# Reshaping a minibinder against Rathayibacter glutaminase

The target was glutaminase from Rathayibacter.

Target sequence: MTSLPEREQAAAGLAEVLTGVIAQLQRRGIDNQAVADLHTPRPLLGFHRKPVMIPVTRAWRLGAVLLGHDGALFATGSVTRAVAPLHANNQSASQEARREIRRAAFDGPFHEGEIVNYRCRRLAIDAAGLAEPGEPLAVRGSEVLLRWAPGLGDQGLMPVARYLADRLDLLETP

Starting binder sequence: MKLTEYEGMRKYIREENRIEKLMYEIDDDDLDDENFEKIANELLDLIIEFGGLDPELAELALEVIEERREKQ

Backbone model:
């Protein structure tokens, strides 16, 4: 368990890293993506009501995390596009669920064709939140770490600053 | 982290980035059928090799390909 001074240092260091990453993404003109909450309303008068996408913010998708333009950090979740679903017969139940979610993105206040991230868990990155950091984050001393792929053990942990630097270094240019 | 694990991570990052980039390129309304099929084939190869590491991105990429082929 890290001490409060260590967590305060970790939170401040992380905030500085994220600010620098945001500035670089903005300078390079890297497009961000929508982040939304998927909400399924309760049935009305016995009728099923379709899910809706409620916009939350815009963020860059950086592998295991999404970084909001406002400095919020999310664990990467599910993804869809705001495009009208095509009619398809003989779909599985899971394919029908994805089609319904895609329709919700299309009907939502998003640009046609854009990527919409949903079921993304907001990560608490202040000193209090870093006492019990959420996956994929971990804290070691005064340093915030990230597990770079699901299913890895502690060997997959690396400093968030280095992970994000590698992500930025490896972004494809036209 | 060992050098081989680090190189594996960087390869994984490059392939994820490539999938995302190709998804945007394949959605270009001005893309002719020959270039569409080239991009779709590369995207499918990446999904086969790496899609198990990010099944959400792989599923999205497959949906993009299906949509474009149905619009042709």
């Amino acid at each position: 368990m890290t001490s409060l001074p260590e967590r305060e240092q970790a939170a401040a260091g992380l905030a500085e890293v994220l600010t620098g990453v945001i500035a670089q993404l903005q300078r390079r003109g890297i497009d961000n993506q929508a982040v939304a909450d998927l909400h399924t309303p309760r049935p009305l008068l016995g009728f099923h009501r379709k899910p809706v996408m409620i916009p939350v913010t815009r963020a860059w998708r950086l592998g295991a995390v999404l970084l909001g333009h406002d400095g919020a950090l999310f664990a990467t979740g599910s993804v869809t596009r705001a495009v009208a679903p095509l009619h398809a017969n003989n779909q599985s139940a899971s394919q029908e669920a994805r089609r319904e979610i895609r329709r919700a993105a299309f009907d939502g206040p998003f640009h046609e064709g854009e990527i919409v991230n949903y079921r993304c868990r907001r990560l608490a990155i202040d000193a209090a939140g870093l006492a019990e950091p959420g996956e994929p984050l971990a804290v070691r001393g005064s340093e915030v770490l990230l597990r770079w792929a699901p299913g890895l053990g502690d060997q997959g942990l690396m400093p968030v600053a280095r992970y994000l630097a590698d992500r930025l270094d490896l972004l494809e240019t036209p | 982290m060992k050098l081989t694990e680090y190189e594996g991570m960087r390869k994984y990052i490059r392939e994820e980035n490539r999938i995302e980039k190709l998804m945007y390129e394949i959605d270009d309304d001005d893309l002719d059928d020959e270039n569409f099929e080239k991009i779709a084939n590369e995207l499918l190869d990446l999904i086969i090799e790496f899609g198990g590491l990010d099944p959400e991105l792989a599923e999205l990429a497959l949906e993009v390909i299906e949509e474009r082929r149905e619009k042709q």

All structures and changes in binding described here were computational predictions, and none was checked by experiment.

## Round 1

The binder swaps p.Asp27Ala + p.Leu44Ile + p.Glu59Gln were predicted to stabilize the complex. Ala27, in helix 1, gave up a salt bridge to target Arg81, while position 44, in helix 2, had no lasting target contact in either form. In helix 3, Gln59 lay against target Arg98 as the glutamate had, and nearby binder Glu56 gained a hydrogen bond to the backbone of target Val79. No single swap could be credited. This design became the template, the best so far and the base for further swaps.

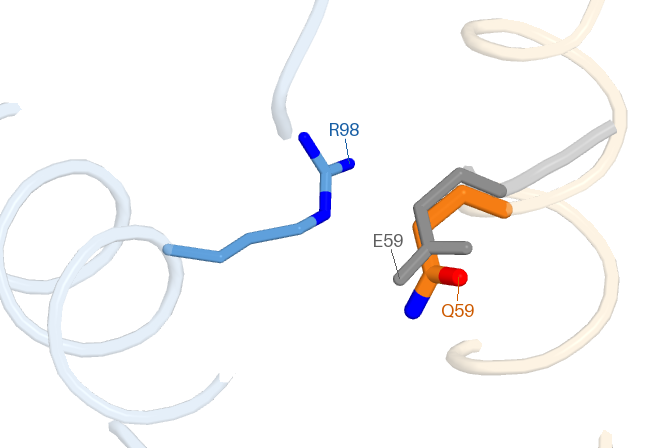
Binder swap p.Glu59Gln beside target Arg98, with the old side chain in gray, the new one in orange and the target in blue. Here and below, any dashes link polar atoms that lie close in one sampled model; the text follows the consensus of the predictions, so the two can differ.

## Round 2

Relative to that template, p.Arg14Leu + p.Leu57Trp was predicted to destabilize the complex. Leu14 preserved helix 1's contact with target Leu170. In helix 3, Leu57 had only grazed target Arg61 and Val79, whereas tryptophan pressed against both and reached Ile115. However, binder Glu56 lost its bond to target Val79, and binder Glu67 its salt bridge to target Arg81. The bulky ring may have shifted the helix. Neither swap was kept.

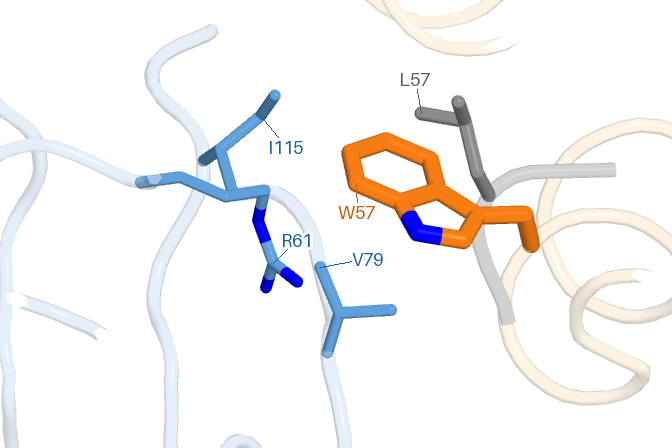
Binder swap p.Leu57Trp with target Arg61, Val79 and Ile115.

## Round 3

The single swap p.Glu63Ile was predicted to destabilize the complex greatly. From helix 3, Glu63 had rested on target Arg98 and paired with its positive charge; isoleucine found no steady partner. Binder Glu56 also lost its links to target Val79 and Arg98, suggesting that Glu63 helped hold a wider polar network together. The template stood.

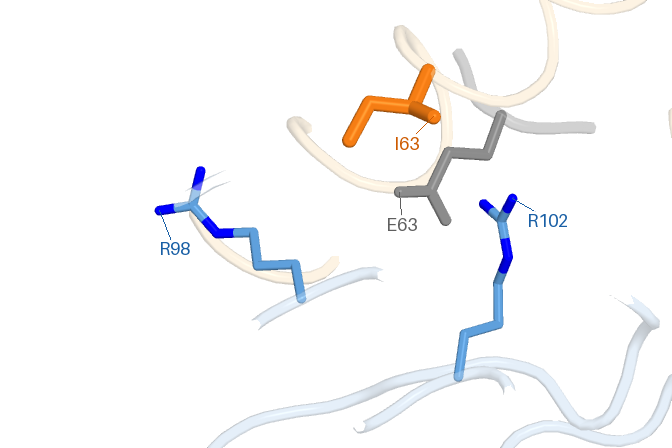
Binder swap p.Glu63Ile near target Arg98 and Arg102.

## Round 4

Predicted stability fell with p.Glu5Asp + p.Gln59Glu, and the pair was dropped. Position 5, in helix 1, remained at the fringe of target Trp148, while Glu59 added a salt bridge to target Arg98. Elsewhere, binder Met1 left target Met158, and the links from binder Glu56 and Glu67 to target Val79 and Arg81, respectively, disappeared. Those losses may have outweighed the new charge pair.

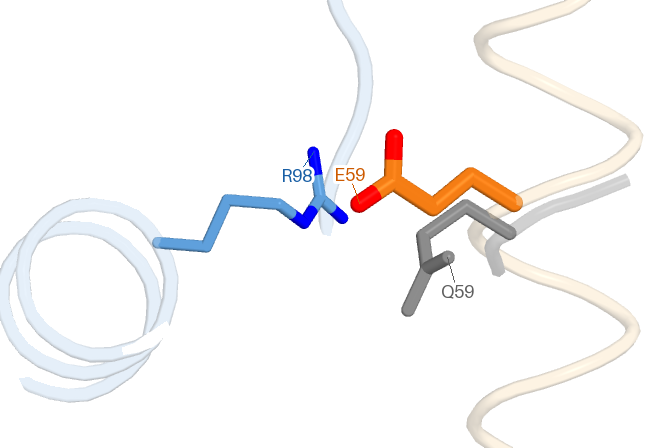
Binder swap p.Gln59Glu next to target Arg98.

## Round 5

A charge reversal in helix 1, p.Glu16Arg, was predicted to destabilize the complex. Glu16 had formed a salt bridge with target Arg167. The arginine hydrogen-bonded to the backbone of target Gly63 but brought its positive charge close to Arg167, probably replacing attraction with repulsion. Binder Glu20 took up a bridge to Arg167 while losing its hydrogen bond to target Gln33. The template kept Glu16.

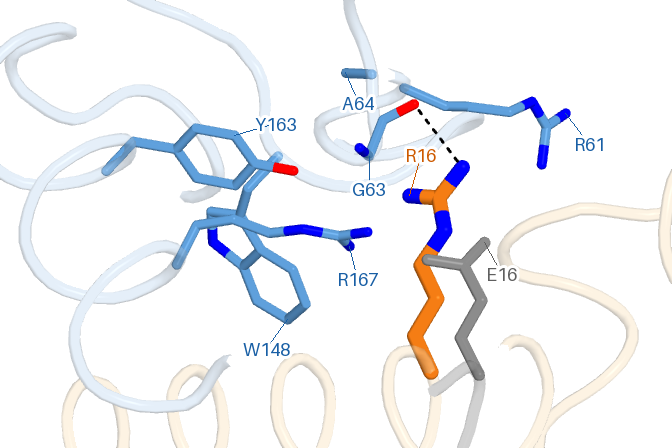
Binder swap p.Glu16Arg among target residues including Arg61, Gly63 and Arg167.

## Round 6

Two helix 3 swaps, p.Glu56Asp + p.Glu67Lys, were predicted to destabilize the complex severely and were discarded. In the template, Glu56 had engaged target Ser78, Val79 and Arg98, and Glu67 had bridged to target Arg81 and Arg102. The variant could not be placed reliably on the target, so its contacts were unknown. A lysine facing those arginines was a plausible liability, but this round could not separate the swaps.

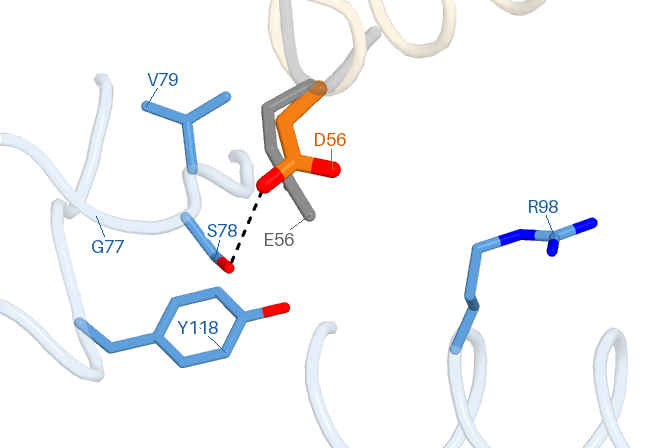
Binder swap p.Glu56Asp with target residues including Ser78, Val79 and Arg98.

## Round 7

With p.Glu63Arg came a large predicted destabilization. The salt bridge to target Arg98 gave way to two positive charges close together. Binder Gln59 and Glu56 also lost their contacts with Arg98, and Glu56 its bond to target Val79. Since neutral isoleucine had also fared badly, losing the acid probably mattered apart from any repulsion. The template was unchanged.

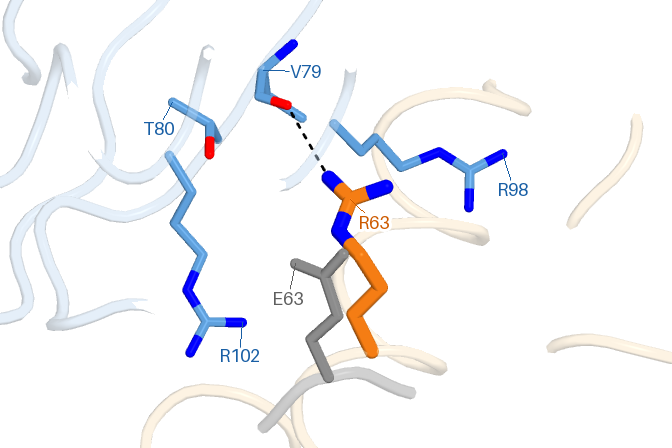
Binder swap p.Glu63Arg with target Val79, Thr80, Arg98 and Arg102.

## Round 8

Together, p.Met9Trp + p.Glu70Met were predicted to destabilize the complex strongly. In helix 1, Trp9 touched the same target residues as methionine had: Trp148, Met158, Tyr163 and Asp166. Its neighbours suffered, however, as binder Tyr6 stopped packing against target Asp166 and binder Arg10 lost target Asp169 and Leu170. In helix 3, Met70 gave up only a faint contact with target Leu86. Crowding by the rigid tryptophan seemed the likelier cause, though it was not tested alone. Both swaps were set aside.

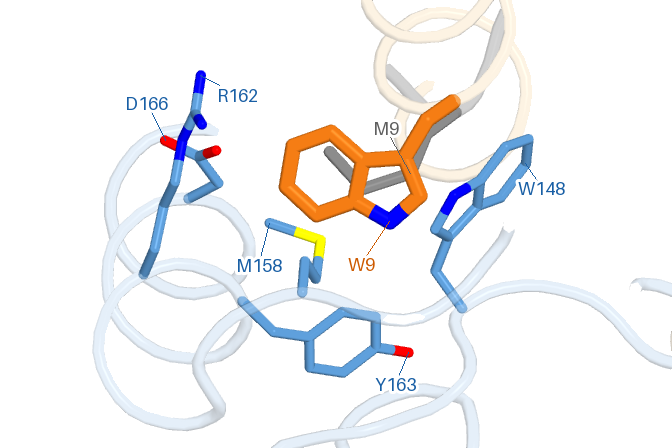
Binder swap p.Met9Trp with target Trp148, Met158, Arg162, Tyr163 and Asp166.

## Round 9

The pair p.Tyr24Lys + p.Glu56Asp was predicted to stabilize the complex and entered the template. In helix 1, Lys24 lost the tyrosine's contact with target Ile115. The shorter Asp56 kept its hydrogen bond to target Ser78 but no longer bonded to Val79 or Arg98. Binder Glu20 traded its hydrogen bond to target Gln33 for a salt bridge to target Arg61. These changes, mostly losses, did not readily explain the gain. Still, tolerance of Asp56 here cast suspicion on Lys67 in round 6.

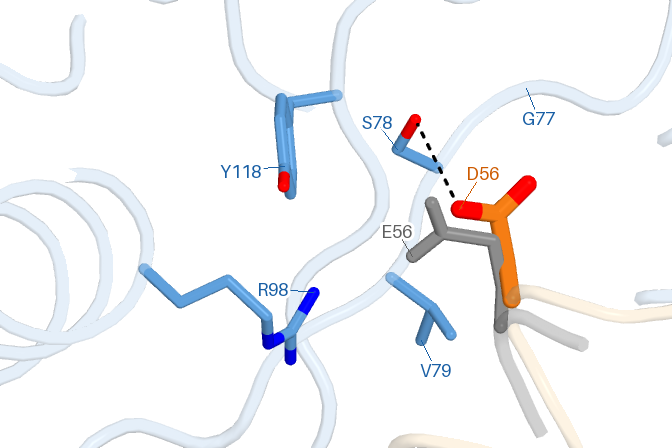
Binder swap p.Glu56Asp with target Gly77, Ser78, Val79, Arg98 and Tyr118.

## Round 10

Against the new template, p.Val64Asp left predicted stability essentially unchanged. This helix 3 position stayed against target Arg81 and gained salt bridges to it and to target Arg102. Meanwhile, binder Leu60 and Glu67 lost their contacts with Arg81, so the added acid seemed to redistribute interactions without a net benefit. Val64 stayed.

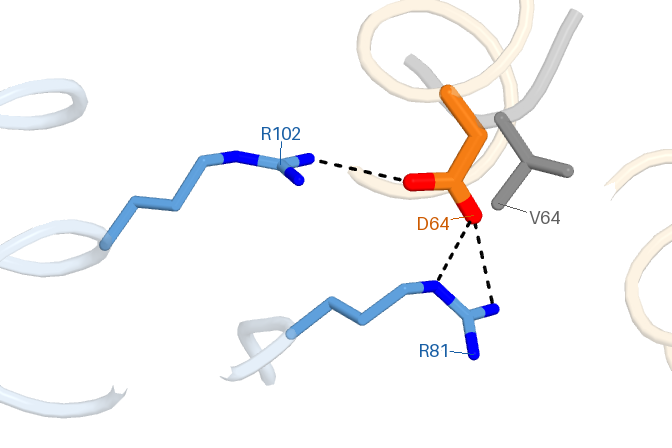
Binder swap p.Val64Asp beside target Arg81 and Arg102.

## Round 11

The combination p.Val64Leu + p.Glu67Phe was predicted to destabilize the complex. Leu64 leaned on target Arg81 as valine had. Phe67 retained contact with target Leu86 but, lacking a charge, forfeited the salt bridges to target Arg81 and Arg102. That loss was the most apparent explanation, although the leucine could have contributed. Neither was carried forward.

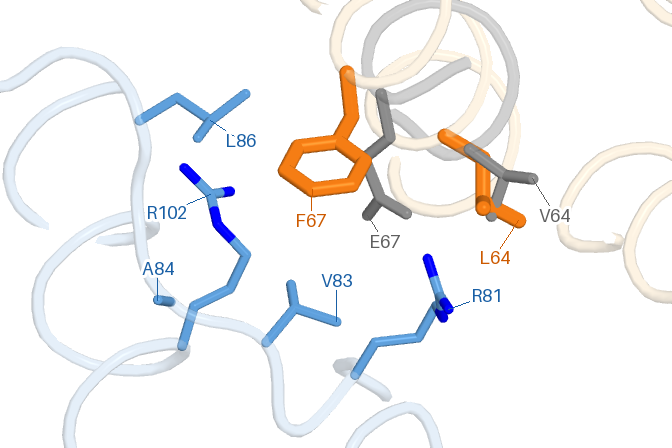
Binder swaps p.Val64Leu + p.Glu67Phe with target residues including Arg81, Leu86 and Arg102.

## Round 12

For p.Leu60Lys, the prediction was a sharp destabilization. From helix 3, Leu60 had nestled against target Val79, Thr80, Arg81 and Ile115, whereas lysine merely brushed Val79. Binder Val64 and Glu67 also lost their hold on target Arg81. A positive charge probably suited this partly nonpolar, arginine-bordered patch poorly, and the template retained leucine.

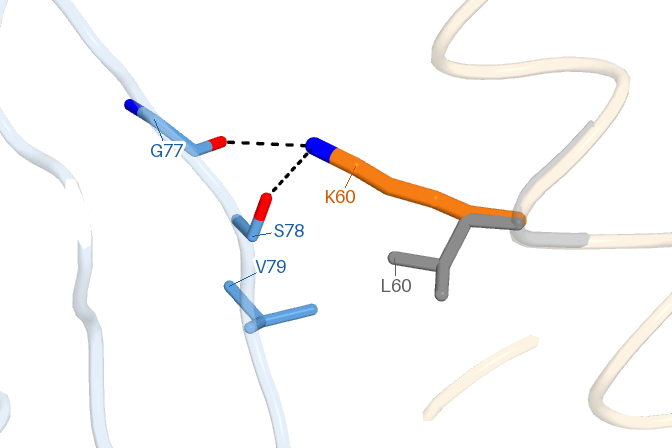
Binder swap p.Leu60Lys near target Gly77, Ser78 and Val79, with the old binder overlaid on the new pose.

## Round 13

The swap p.Glu63Leu was predicted to destabilize the complex greatly and was rejected. Leucine made contact with target Arg102 but could not replace the salt bridge to target Arg98, and binder Asp54 lost its bridge to target Arg61. Isoleucine, arginine and leucine had now each carried a heavy cost here, which pointed to a need for negative charge.

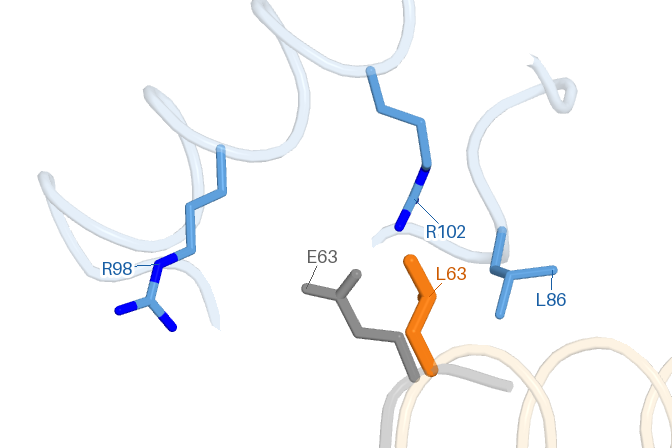
Binder swap p.Glu63Leu with target Leu86, Arg98 and Arg102.

## Round 14

Introducing p.Glu16Lys was predicted to destabilize the complex severely. It removed the acid that had paired with target Arg167, and no trustworthy arrangement of the two proteins emerged to show new contacts. The direction agreed with round 5, suggesting that a positive residue was unwelcome here, though it was unclear why lysine cost more than arginine. Glu16 remained.

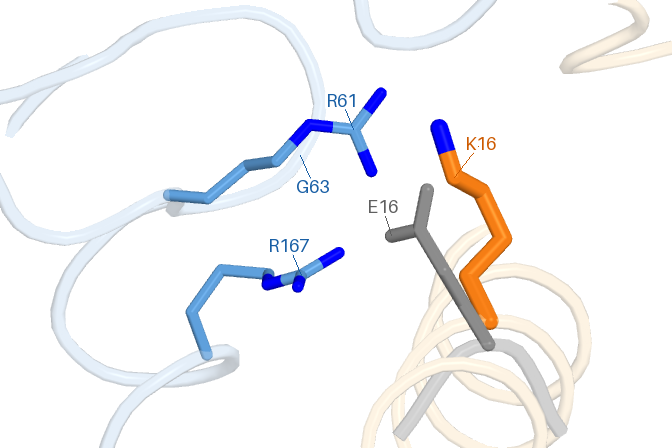
Binder swap p.Glu16Lys with target Arg61, Gly63 and Arg167.

## Round 15

With p.Glu16Trp + p.Asp54Glu, predicted stability dropped steeply. Trp16 lay against target Gly63 and Arg167 without the former salt bridge, while Glu54, in a loop, preserved the bridge to target Arg61. Binder Met1, Met9 and Arg14 lost contacts with target Met158, Tyr163 and Leu170, respectively. Given the earlier swaps at position 16, the missing acid was the leading suspect, though Glu54 was not cleared. The template stood.

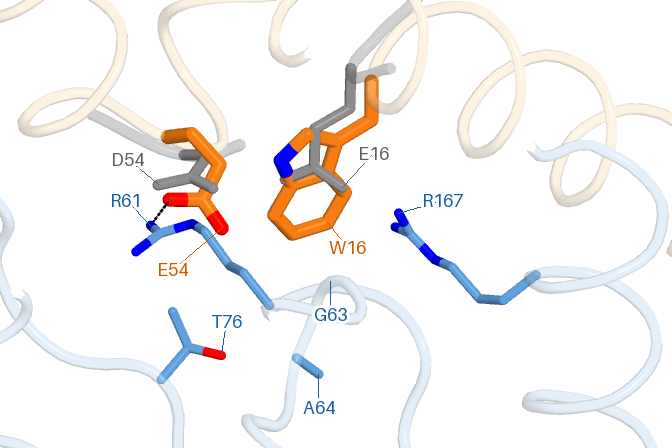
Binder swaps p.Glu16Trp + p.Asp54Glu with target residues including Arg61, Gly63 and Arg167.

## Round 16

The helix 1 swap p.Lys21Gln was predicted to be roughly neutral. Lysine had only skimmed target Thr173, and glutamine made no persistent contact, so there was apparently little to lose. Binder Glu67 stopped packing against target Arg102 without evident cost. The swap was not adopted.

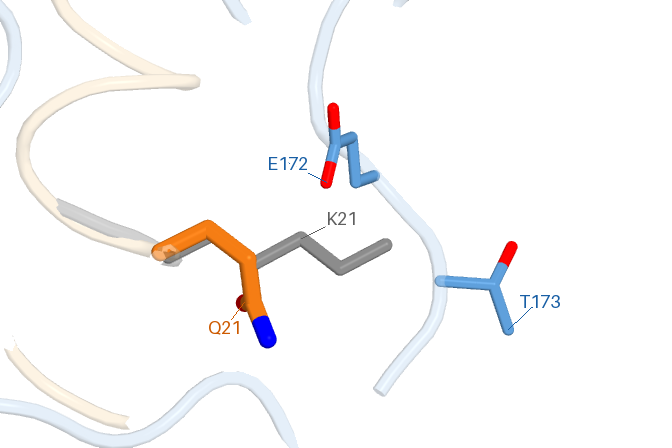
Binder swap p.Lys21Gln near target Glu172 and Thr173.

## Round 17

One position away, p.Glu20Phe was predicted to stabilize the complex. Phenylalanine surrendered the salt bridge to target Arg61 and instead settled against both Arg61 and Ile115. An aromatic ring can lie along an arginine while covering a nonpolar neighbour, which may have been worth more than the charge pair. Binder Asp56 also gained a hydrogen bond to the backbone of target Val79 and a salt bridge to target Arg98. Phe20 joined the template.

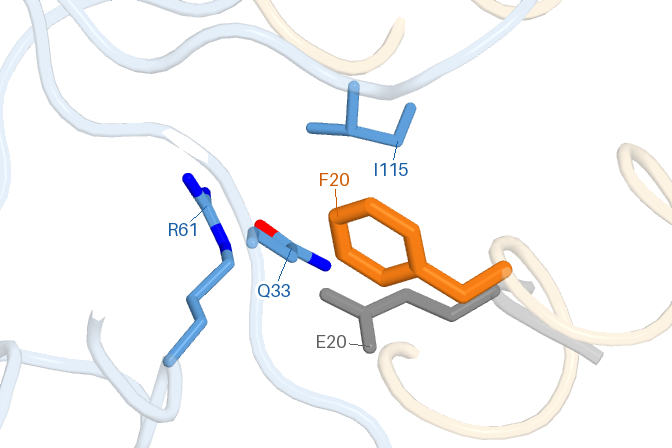
Binder swap p.Glu20Phe with target Gln33, Arg61 and Ile115.

## Round 18

The helix 3 swaps p.Glu63Arg + p.Glu66Asp + p.Glu70Asp were predicted to destabilize the complex and were not kept. Glu63 had bridged to target Arg98 and Arg102, whereas Arg63 placed a like charge against Arg102. Asp66 lost touch with target Leu86, and Asp70 gained a hydrogen bond to target His87. Binder Asp56 and Gln59 shed contacts, while binder Arg18 and Lys21 formed salt bridges to target Glu172. The gains may have made the penalty milder than in round 7, although the template also differed.

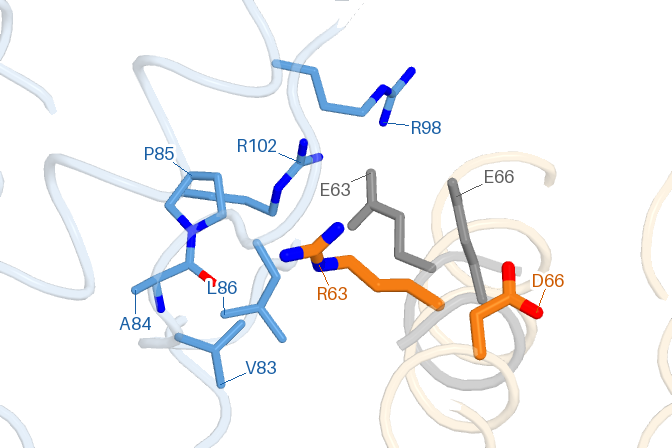
Binder swaps p.Glu63Arg + p.Glu66Asp with target residues including Leu86, Arg98 and Arg102.

## The final design

The best design overall came from round 17: MKLTEYEGMRKYIREENRIFKLMKEIADDDLDDENFEKIANELIDLIIEFGGLDPDLAQLALEVIEERREKQ

It carried p.Glu20Phe + p.Tyr24Lys + p.Asp27Ala + p.Leu44Ile + p.Glu56Asp + p.Glu59Gln and was predicted to form a far more stable complex than the starting binder. Its interface was modelled with confidence and included a salt bridge from binder Lys24 to target Asp31 that had not appeared in round 9.

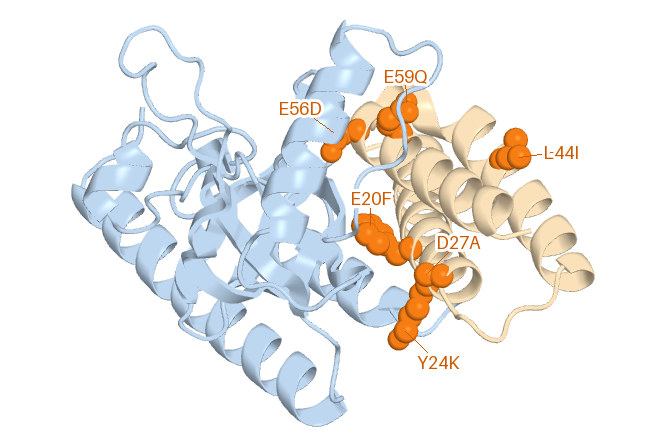
The whole final complex, with the target in pale blue, the binder in pale orange and side chains that differ from the start as orange spheres.

## What this target wants from a binder

The predictions favored acids facing particular target arginines: binder Glu16 at Arg61 and Arg167, Glu63 at Arg98 and Arg102, and Glu67 at Arg81 and Arg102. Single swaps supported positions 16 and 63, while the case for 67 rested on paired swaps. Either acid could serve at binder position 56.

They also favored well-fitted nonpolar side chains, with binder Leu60 against target Val79, Thr80 and Arg81, and binder Phe20 against target Arg61 and Ile115. Less certainly, flexible Met9 suited the target patch around Trp148 and Met158 better than tryptophan did.

The predictions argued against positive or hydrophobic replacements at binder positions 16, 63 and probably 67, against lysine at 60, and tentatively against tryptophan at 57. Extra salt bridges, as at binder positions 59 and 64, brought no predicted gain when existing contacts were lost along the way.